# Substitutions in a minibinder against a PadR family regulator

The target is a PadR family transcriptional regulator from Halobacteriales.

Target sequence: MPDLTALQRDILFAVAGLDSPNGQEIRRELAETQGRNVLSGHIYITLGQLVDKGLITKRARDGRSNEYSLTDRGDRWLRDRLQWEDAYVSLKRVEGV

Starting minibinder (70 residues): SLVERVKRFIKRIARKVRRGTMSLEMATLLLNHLLRRVKNRDPEAYKILAKYAKKVLKKLKEEEAAEAAQ

The predicted pose of the binder on its target:
Amino acid sequence: MPDLTALQRDILFAVAGLDSPNGQEIRRELAETQGRNVLSGHIYITLGQLVDKGLITKRARDGRSNEYSLTDRGDRWLRDRLQWEDAYVSLKRVEGV
Amino acid sequence: SLVERVKRFIKRIARKVRRGTMSLEMATLLLNHLLRRVKNRDPEAYKILAKYAKKVLKKLKEEEAAEAAQ
């Protein structure tokens, strides 16, 4: 899988941690917990890119908005990336001291 | 507050593990990632949240081990 942009990665993370979020819930999560402020239109463009890459799926929630969830490919991509990051800095090792 | 918002995220992750929709390994990776970002942004919030996340992960691990011991 080719490299993702920083925003694409942050959105995958947010989708993984939320319960089938819509775009505005993802935007709010990025701002509130990660300090990442993203324009509404940029969120939806990036979500479309992730759907096109087969990393998330889009489903109608209530006729007014869509909800998103990870595909198996998205889960695997995110797991591989996070495992790579964790190999360099581990909170488990820091907390163990 | 940042601490309360991040605790809500951690609780959501724990719920996913308990429901079986997320593995403990994935939950650990997600929480470690989030806490590294918190540490860079607010080291004092990080100290509180790291202790909280460790307790949550330990409890999830104990619950998983208990289920496997059948």

Every structure and effect described here comes from computational prediction, not from measurement.

## The surface around target F13, G17 and L82

The first trial is F9L, in binder helix 1, where the phenylalanine lies against target F13, G17 and E29. It is predicted to diminish binding sharply, so the starting design remains the current lead. The variant cannot be placed reliably on the target. Leucine is still hydrophobic, but probably cannot cover this patch as a broad, flat ring does.

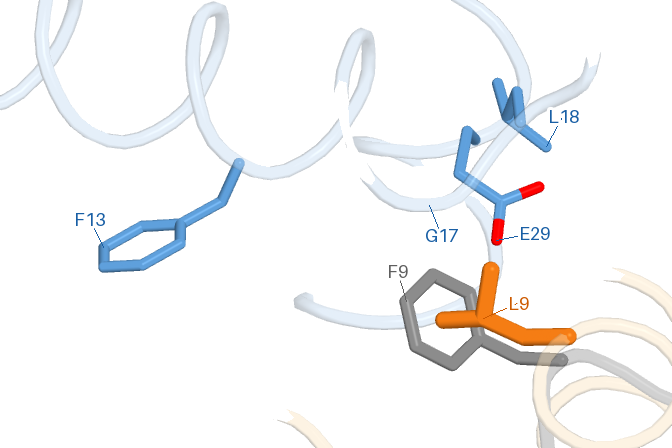
F9L near target F13, G17, L18 and E29, with the old side chain gray, the new one orange and target residues blue. Dashes in these pictures mark polar contacts in a single prediction; a bond that most other predictions lack is treated as absent in the text.

L29H replaces a leucine in binder helix 2 that rests on target R79, L82 and Q83. Predicted binding falls steeply, and F9 and L29 both stay in the binder. No convincing complex emerges, perhaps because a polar ring is a poor partner for target L82 and the carbon stems of its neighbors.

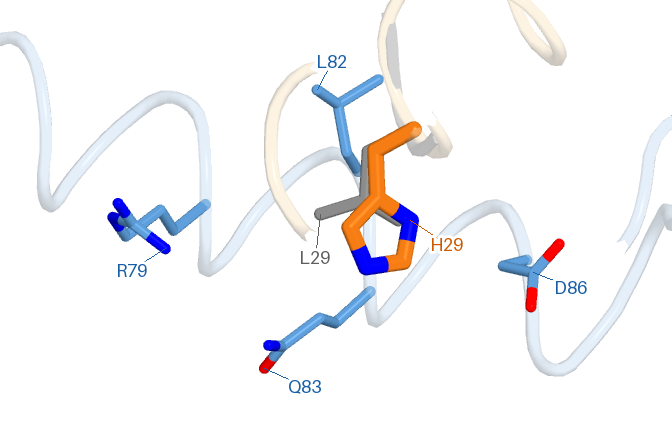
L29H near target R79, L82, Q83 and D86.

I13V shortens a helix 1 residue that sits against target G17. This is predicted to boost binding, and the variant becomes the current lead. The valine only grazes G17, and binder K16 stops packing there too, so the contacts do not explain the gain. Since glycine has no side chain, a smaller residue opposite it may let the two backbones settle more comfortably.

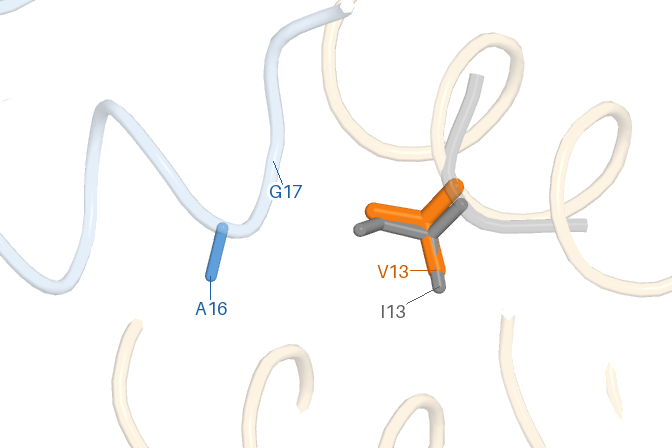
I13V near target A16 and G17.

## The polar edges

R37I removes a helix 2 arginine that forms a salt bridge with target D10 and a hydrogen bond with target Q34. The substitution is predicted to diminish binding and is dropped. Isoleucine leans on Q34 but can make neither polar interaction, which is the likely cost.

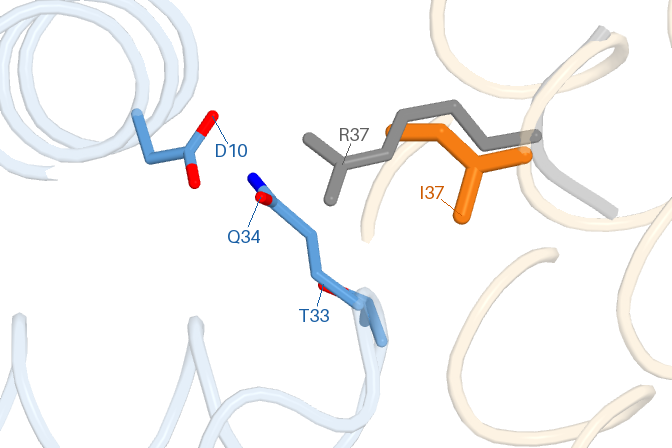
R37I near target D10, T33 and Q34.

R12S takes out another arginine, this one in helix 1, which in the current lead lies on target L18 and pairs with target E29. Binding gets a predicted boost, so the current lead now carries I13V+R12S. The serine hydrogen-bonds to the backbone of target G17, while binder F9 picks up target L18 and binder V13 packs against G17. Binder K16 loses its salt bridge to target D19. A short polar side chain seems to allow a snugger fit here, worth more than the lost charge pairs.

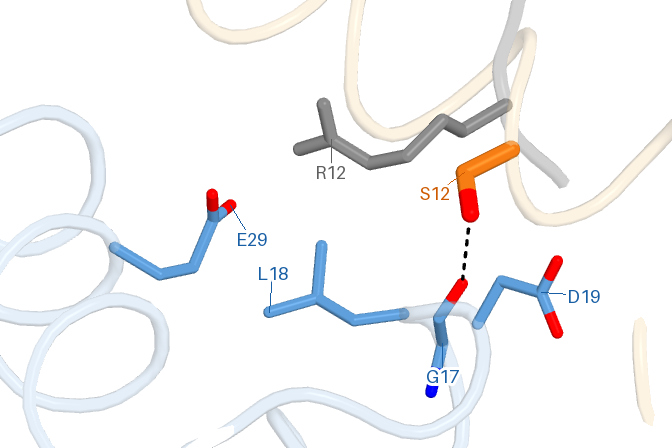
R12S near target G17, L18, D19 and E29.

R37I is then tried on this new background, where the arginine still holds target D10 and Q34. Again it is predicted to diminish binding, and R37 stays. Isoleucine rests on Q34 as before. Binder L29 now reaches target D86 and binder R41 bonds to the backbone of target E32, but these additions apparently cannot replace the arginine's interactions.

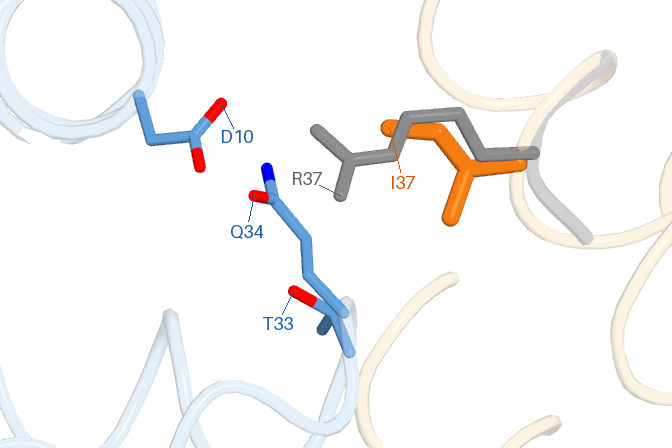
R37I on the I13V+R12S background, near target D10, T33 and Q34.

R41S lies one turn further along helix 2, where the arginine hydrogen-bonds to the backbone of target T33 and lies against Q34. The prediction is diminished binding, leaving the current lead unchanged. Serine makes no lasting contact with the target, and binder L34 comes away from target F13. The side chain is probably too short to span the gap.

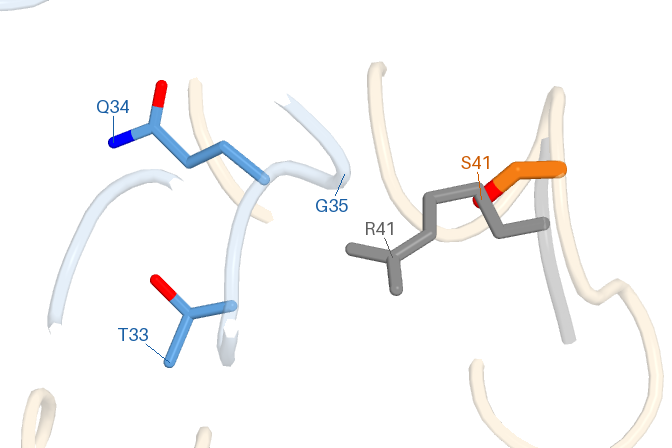
R41S near target T33, Q34 and G35.

R41A replaces the same arginine, with its contacts to target T33 and Q34. Here the predicted loss of binding is large, and the substitution is discarded. Alanine also fails to engage the target, consistent with a need for reach, although the contacts do not show why it fares worse than serine.

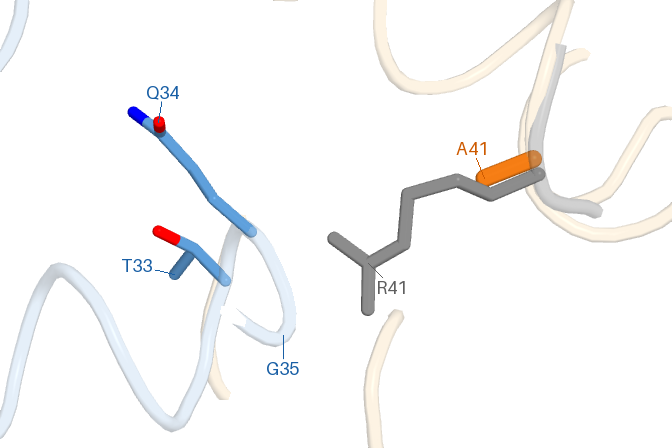
R41A near target T33, Q34 and G35.

L2E changes the start of binder helix 1, where the leucine touches target T33. It is predicted to diminish binding greatly and is not kept. The glutamate merely brushes target E32. Giving up a nonpolar contact while bringing two negative charges near each other is a plausible explanation.

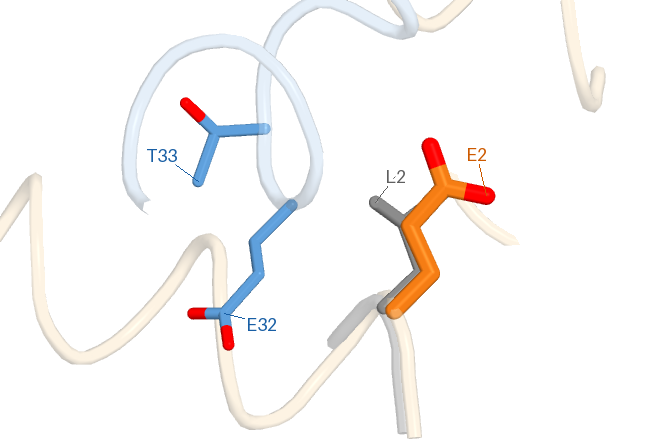
L2E near target E32 and T33.

R8H alters a helix 1 arginine that has a salt bridge to target E32. Predicted binding is essentially unchanged, and the current lead keeps R8. Histidine makes only a glancing contact with target L18. Meanwhile binder R5 pairs with target E29, though it also nears the like-charged target R28, and binder S12 bonds to the backbone of target D19. These shifts may offset the missing bridge.

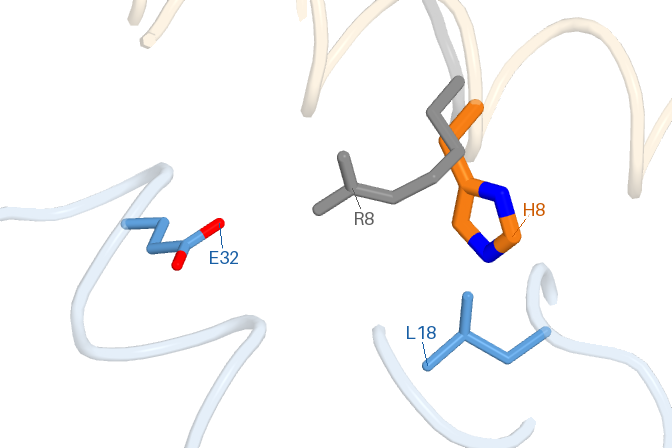
R8H near target L18 and E32.

## Where the two helices meet the target

V13Y+L30F changes both helices at once. Binder V13 lies against target G17, and binder L30 against target F13, A16 and L82. Together they are predicted to diminish binding severely, and neither is adopted. The variant has no dependable bound arrangement. Two added rings may overcrowd the interface, but this trial cannot assign the damage to either one.

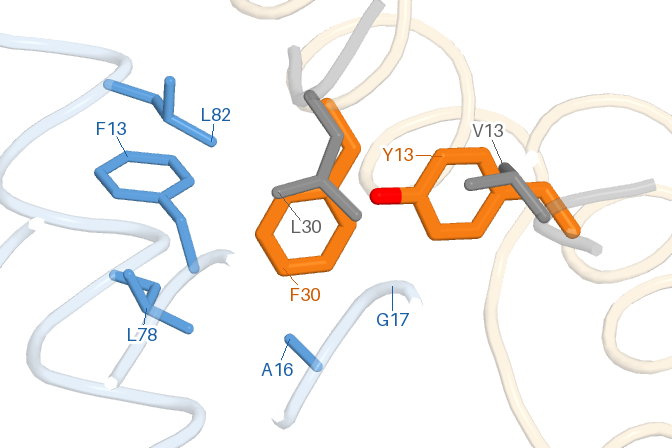
V13Y+L30F near target F13, A16, G17, L78 and L82.

L29N returns to the binder leucine lying on target R79, L82 and Q83. A steep drop in binding is predicted, so leucine stays. As with histidine, no reliable complex forms in the prediction. Asparagine is close to leucine in size, which suggests that this position needs nonpolar character as well as the right bulk.

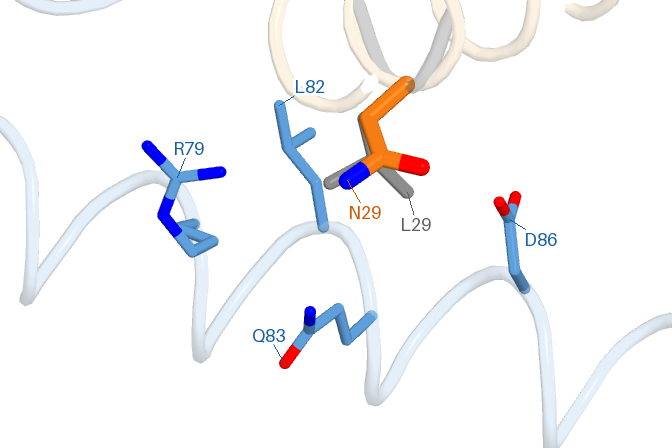
L29N, laid onto the earlier design's pose, near target R79, L82, Q83 and D86.

L30M+R41Q combines two substitutions in helix 2. The leucine contacts target F13, A16 and L82, while the arginine holds the T33 backbone and Q34 of the target. The pair is predicted to boost binding, and both enter the current lead. Methionine keeps F13 and A16 but gives up L82, and glutamine only skims target T33, Q34 and G35. Elsewhere, binder M26 gains target L82, binder L29 gains D86 and binder K16 regains G17, while binder L34 loses its packing against F13. Flexible methionine may let its neighbors seat better, though this trial alone cannot divide the credit.

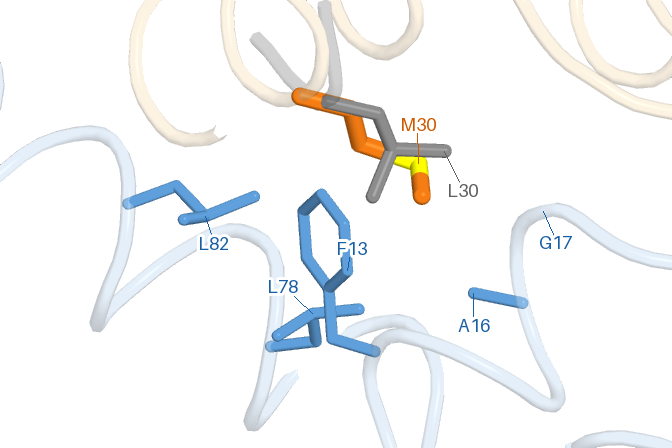
L30M near target F13, A16, G17, L78 and L82.

Q41R puts arginine back in place of the glutamine that skims target T33, Q34 and G35. It has no appreciable effect on predicted binding, and the current lead retains Q41. Arginine recovers its bond to the T33 backbone and its contact with Q34, while binder K16 lets go of target G17. Because M30 does about equally well with either residue, L30M is the likely source of the previous gain. Position 41 seems to accept either long polar side chain, although glutamine's faint contacts hardly explain why.

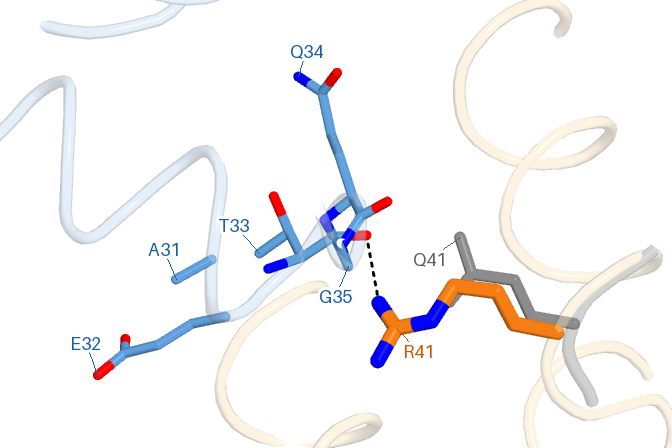
Q41R near target A31, E32, T33, Q34 and G35.

## Along helix 2 and the loop before it

L24S changes a residue near the start of helix 2 that has no persistent target contact. Predicted binding stays about level, and the substitution is not carried forward. Serine does not engage the target either, which probably explains the tolerance. Binder E25 loses its hydrogen bond to target Q83 at no evident cost.

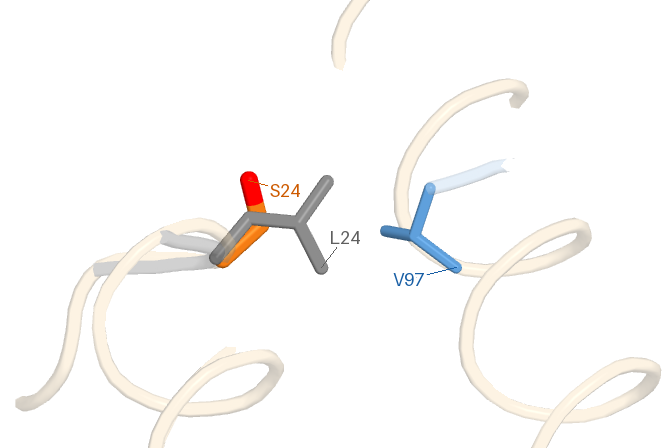
L24S with target V97.

M22F+N32S alters two lightly engaged residues. Binder M22, in the loop, grazes target A16 and G17, and binder N32, in helix 2, grazes target D86. The combination is predicted to diminish binding and is set aside. Phenylalanine settles on A16, while serine just reaches target V94. Binder M26 loses target L82, and binder R5 trades its backbone hydrogen bond to target E32 for a salt bridge. Binder L2 and M30 gain target T33 and L78, respectively. This mixed picture offers no clear cause, and neither substitution can be blamed alone.

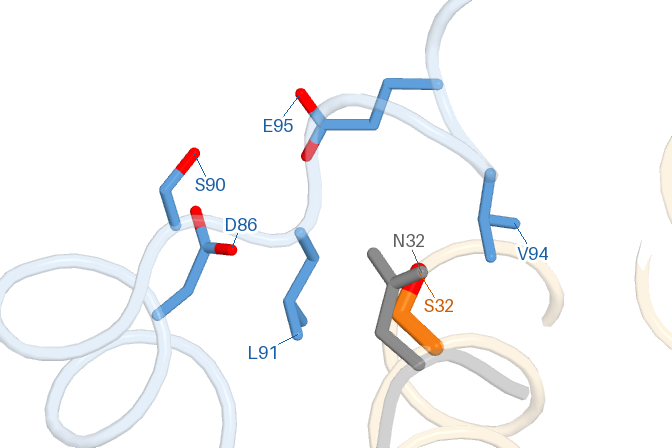
N32S near target D86, S90, L91, V94 and E95.

M30E replaces the binder methionine resting on target F13 and A16. Binding is predicted to diminish drastically, so M30 remains. The variant finds no trustworthy position on the target. Glutamate has a similar length, but burying its charge against a nonpolar patch would probably be costly.

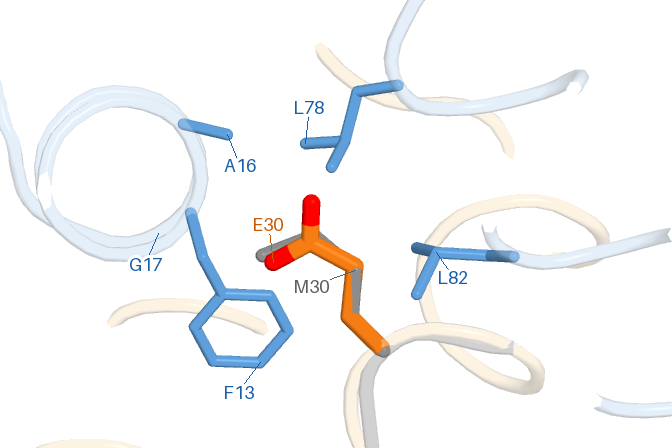
M30E, laid onto the earlier design's pose, near target F13, A16, G17, L78 and L82.

L34M changes a helix 2 leucine that is only just in contact with target F13 and T33. The prediction shows little difference in binding, and the current lead stands. Methionine packs against both residues, and binder L2, K16 and N32 add contacts with target T33, L18 and the V94 backbone, respectively. However, binder F9 loses target L18 and E29, and binder R36 loses its salt bridge to target E85. The gains and losses appear to cancel.

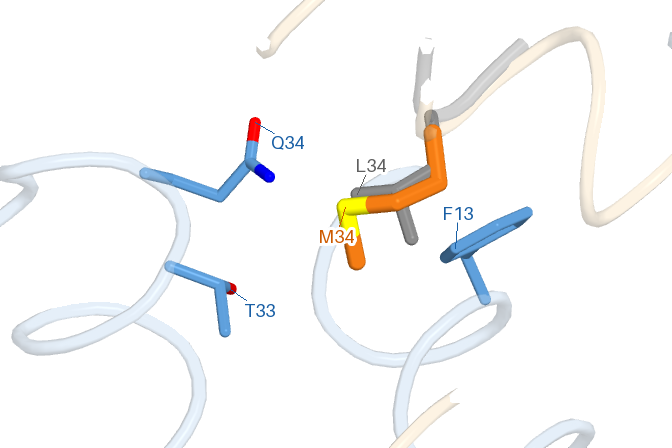
L34M near target F13, T33 and Q34.

## What this target wants from a binder

The best design overall carries R12S+I13V+L30M+R41Q. It is predicted to bind much better than the starting design, with a confidently modelled interface.

Final sequence: SLVERVKRFIKSVARKVRRGTMSLEMATLMLNHLLRRVKNQDPEAYKILAKYAKKVLKKLKEEEAAEAAQ

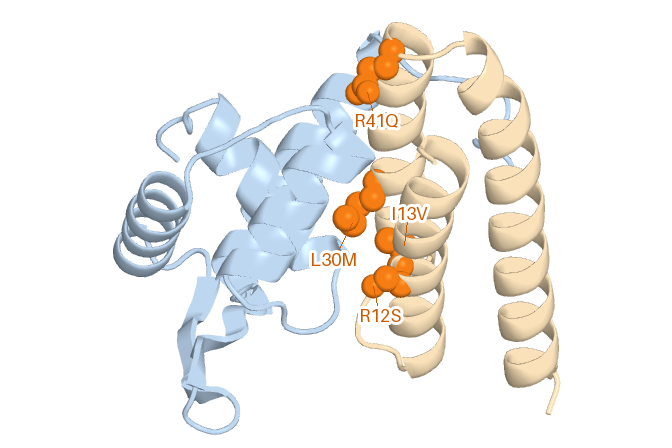
The whole final complex, with the target pale blue, the binder pale orange and side chains that differ from the start as orange spheres.

The predictions favor a nonpolar center covering target F13, A16, G17 and L82. In the binder, that means an aromatic ring at position 9, leucine at 29 and a flexible hydrophobic residue such as methionine at 30. Binder M26 and H33 also cover this surface, but were not varied. Opposite target G17, smaller side chains are favored: serine at 12, which can bond to the backbone, and valine at 13.

At the edges, the predictions favor arginine at binder position 37 for target D10 and Q34, and a long polar residue, arginine or glutamine, at 41. Binder positions 8, 24 and 34 tolerate the substitutions tried. They disfavor leucine at 9, polar residues at 29, glutamate at 2 or 30, isoleucine at 37, short side chains at 41, and the pairs V13Y+L30F and M22F+N32S.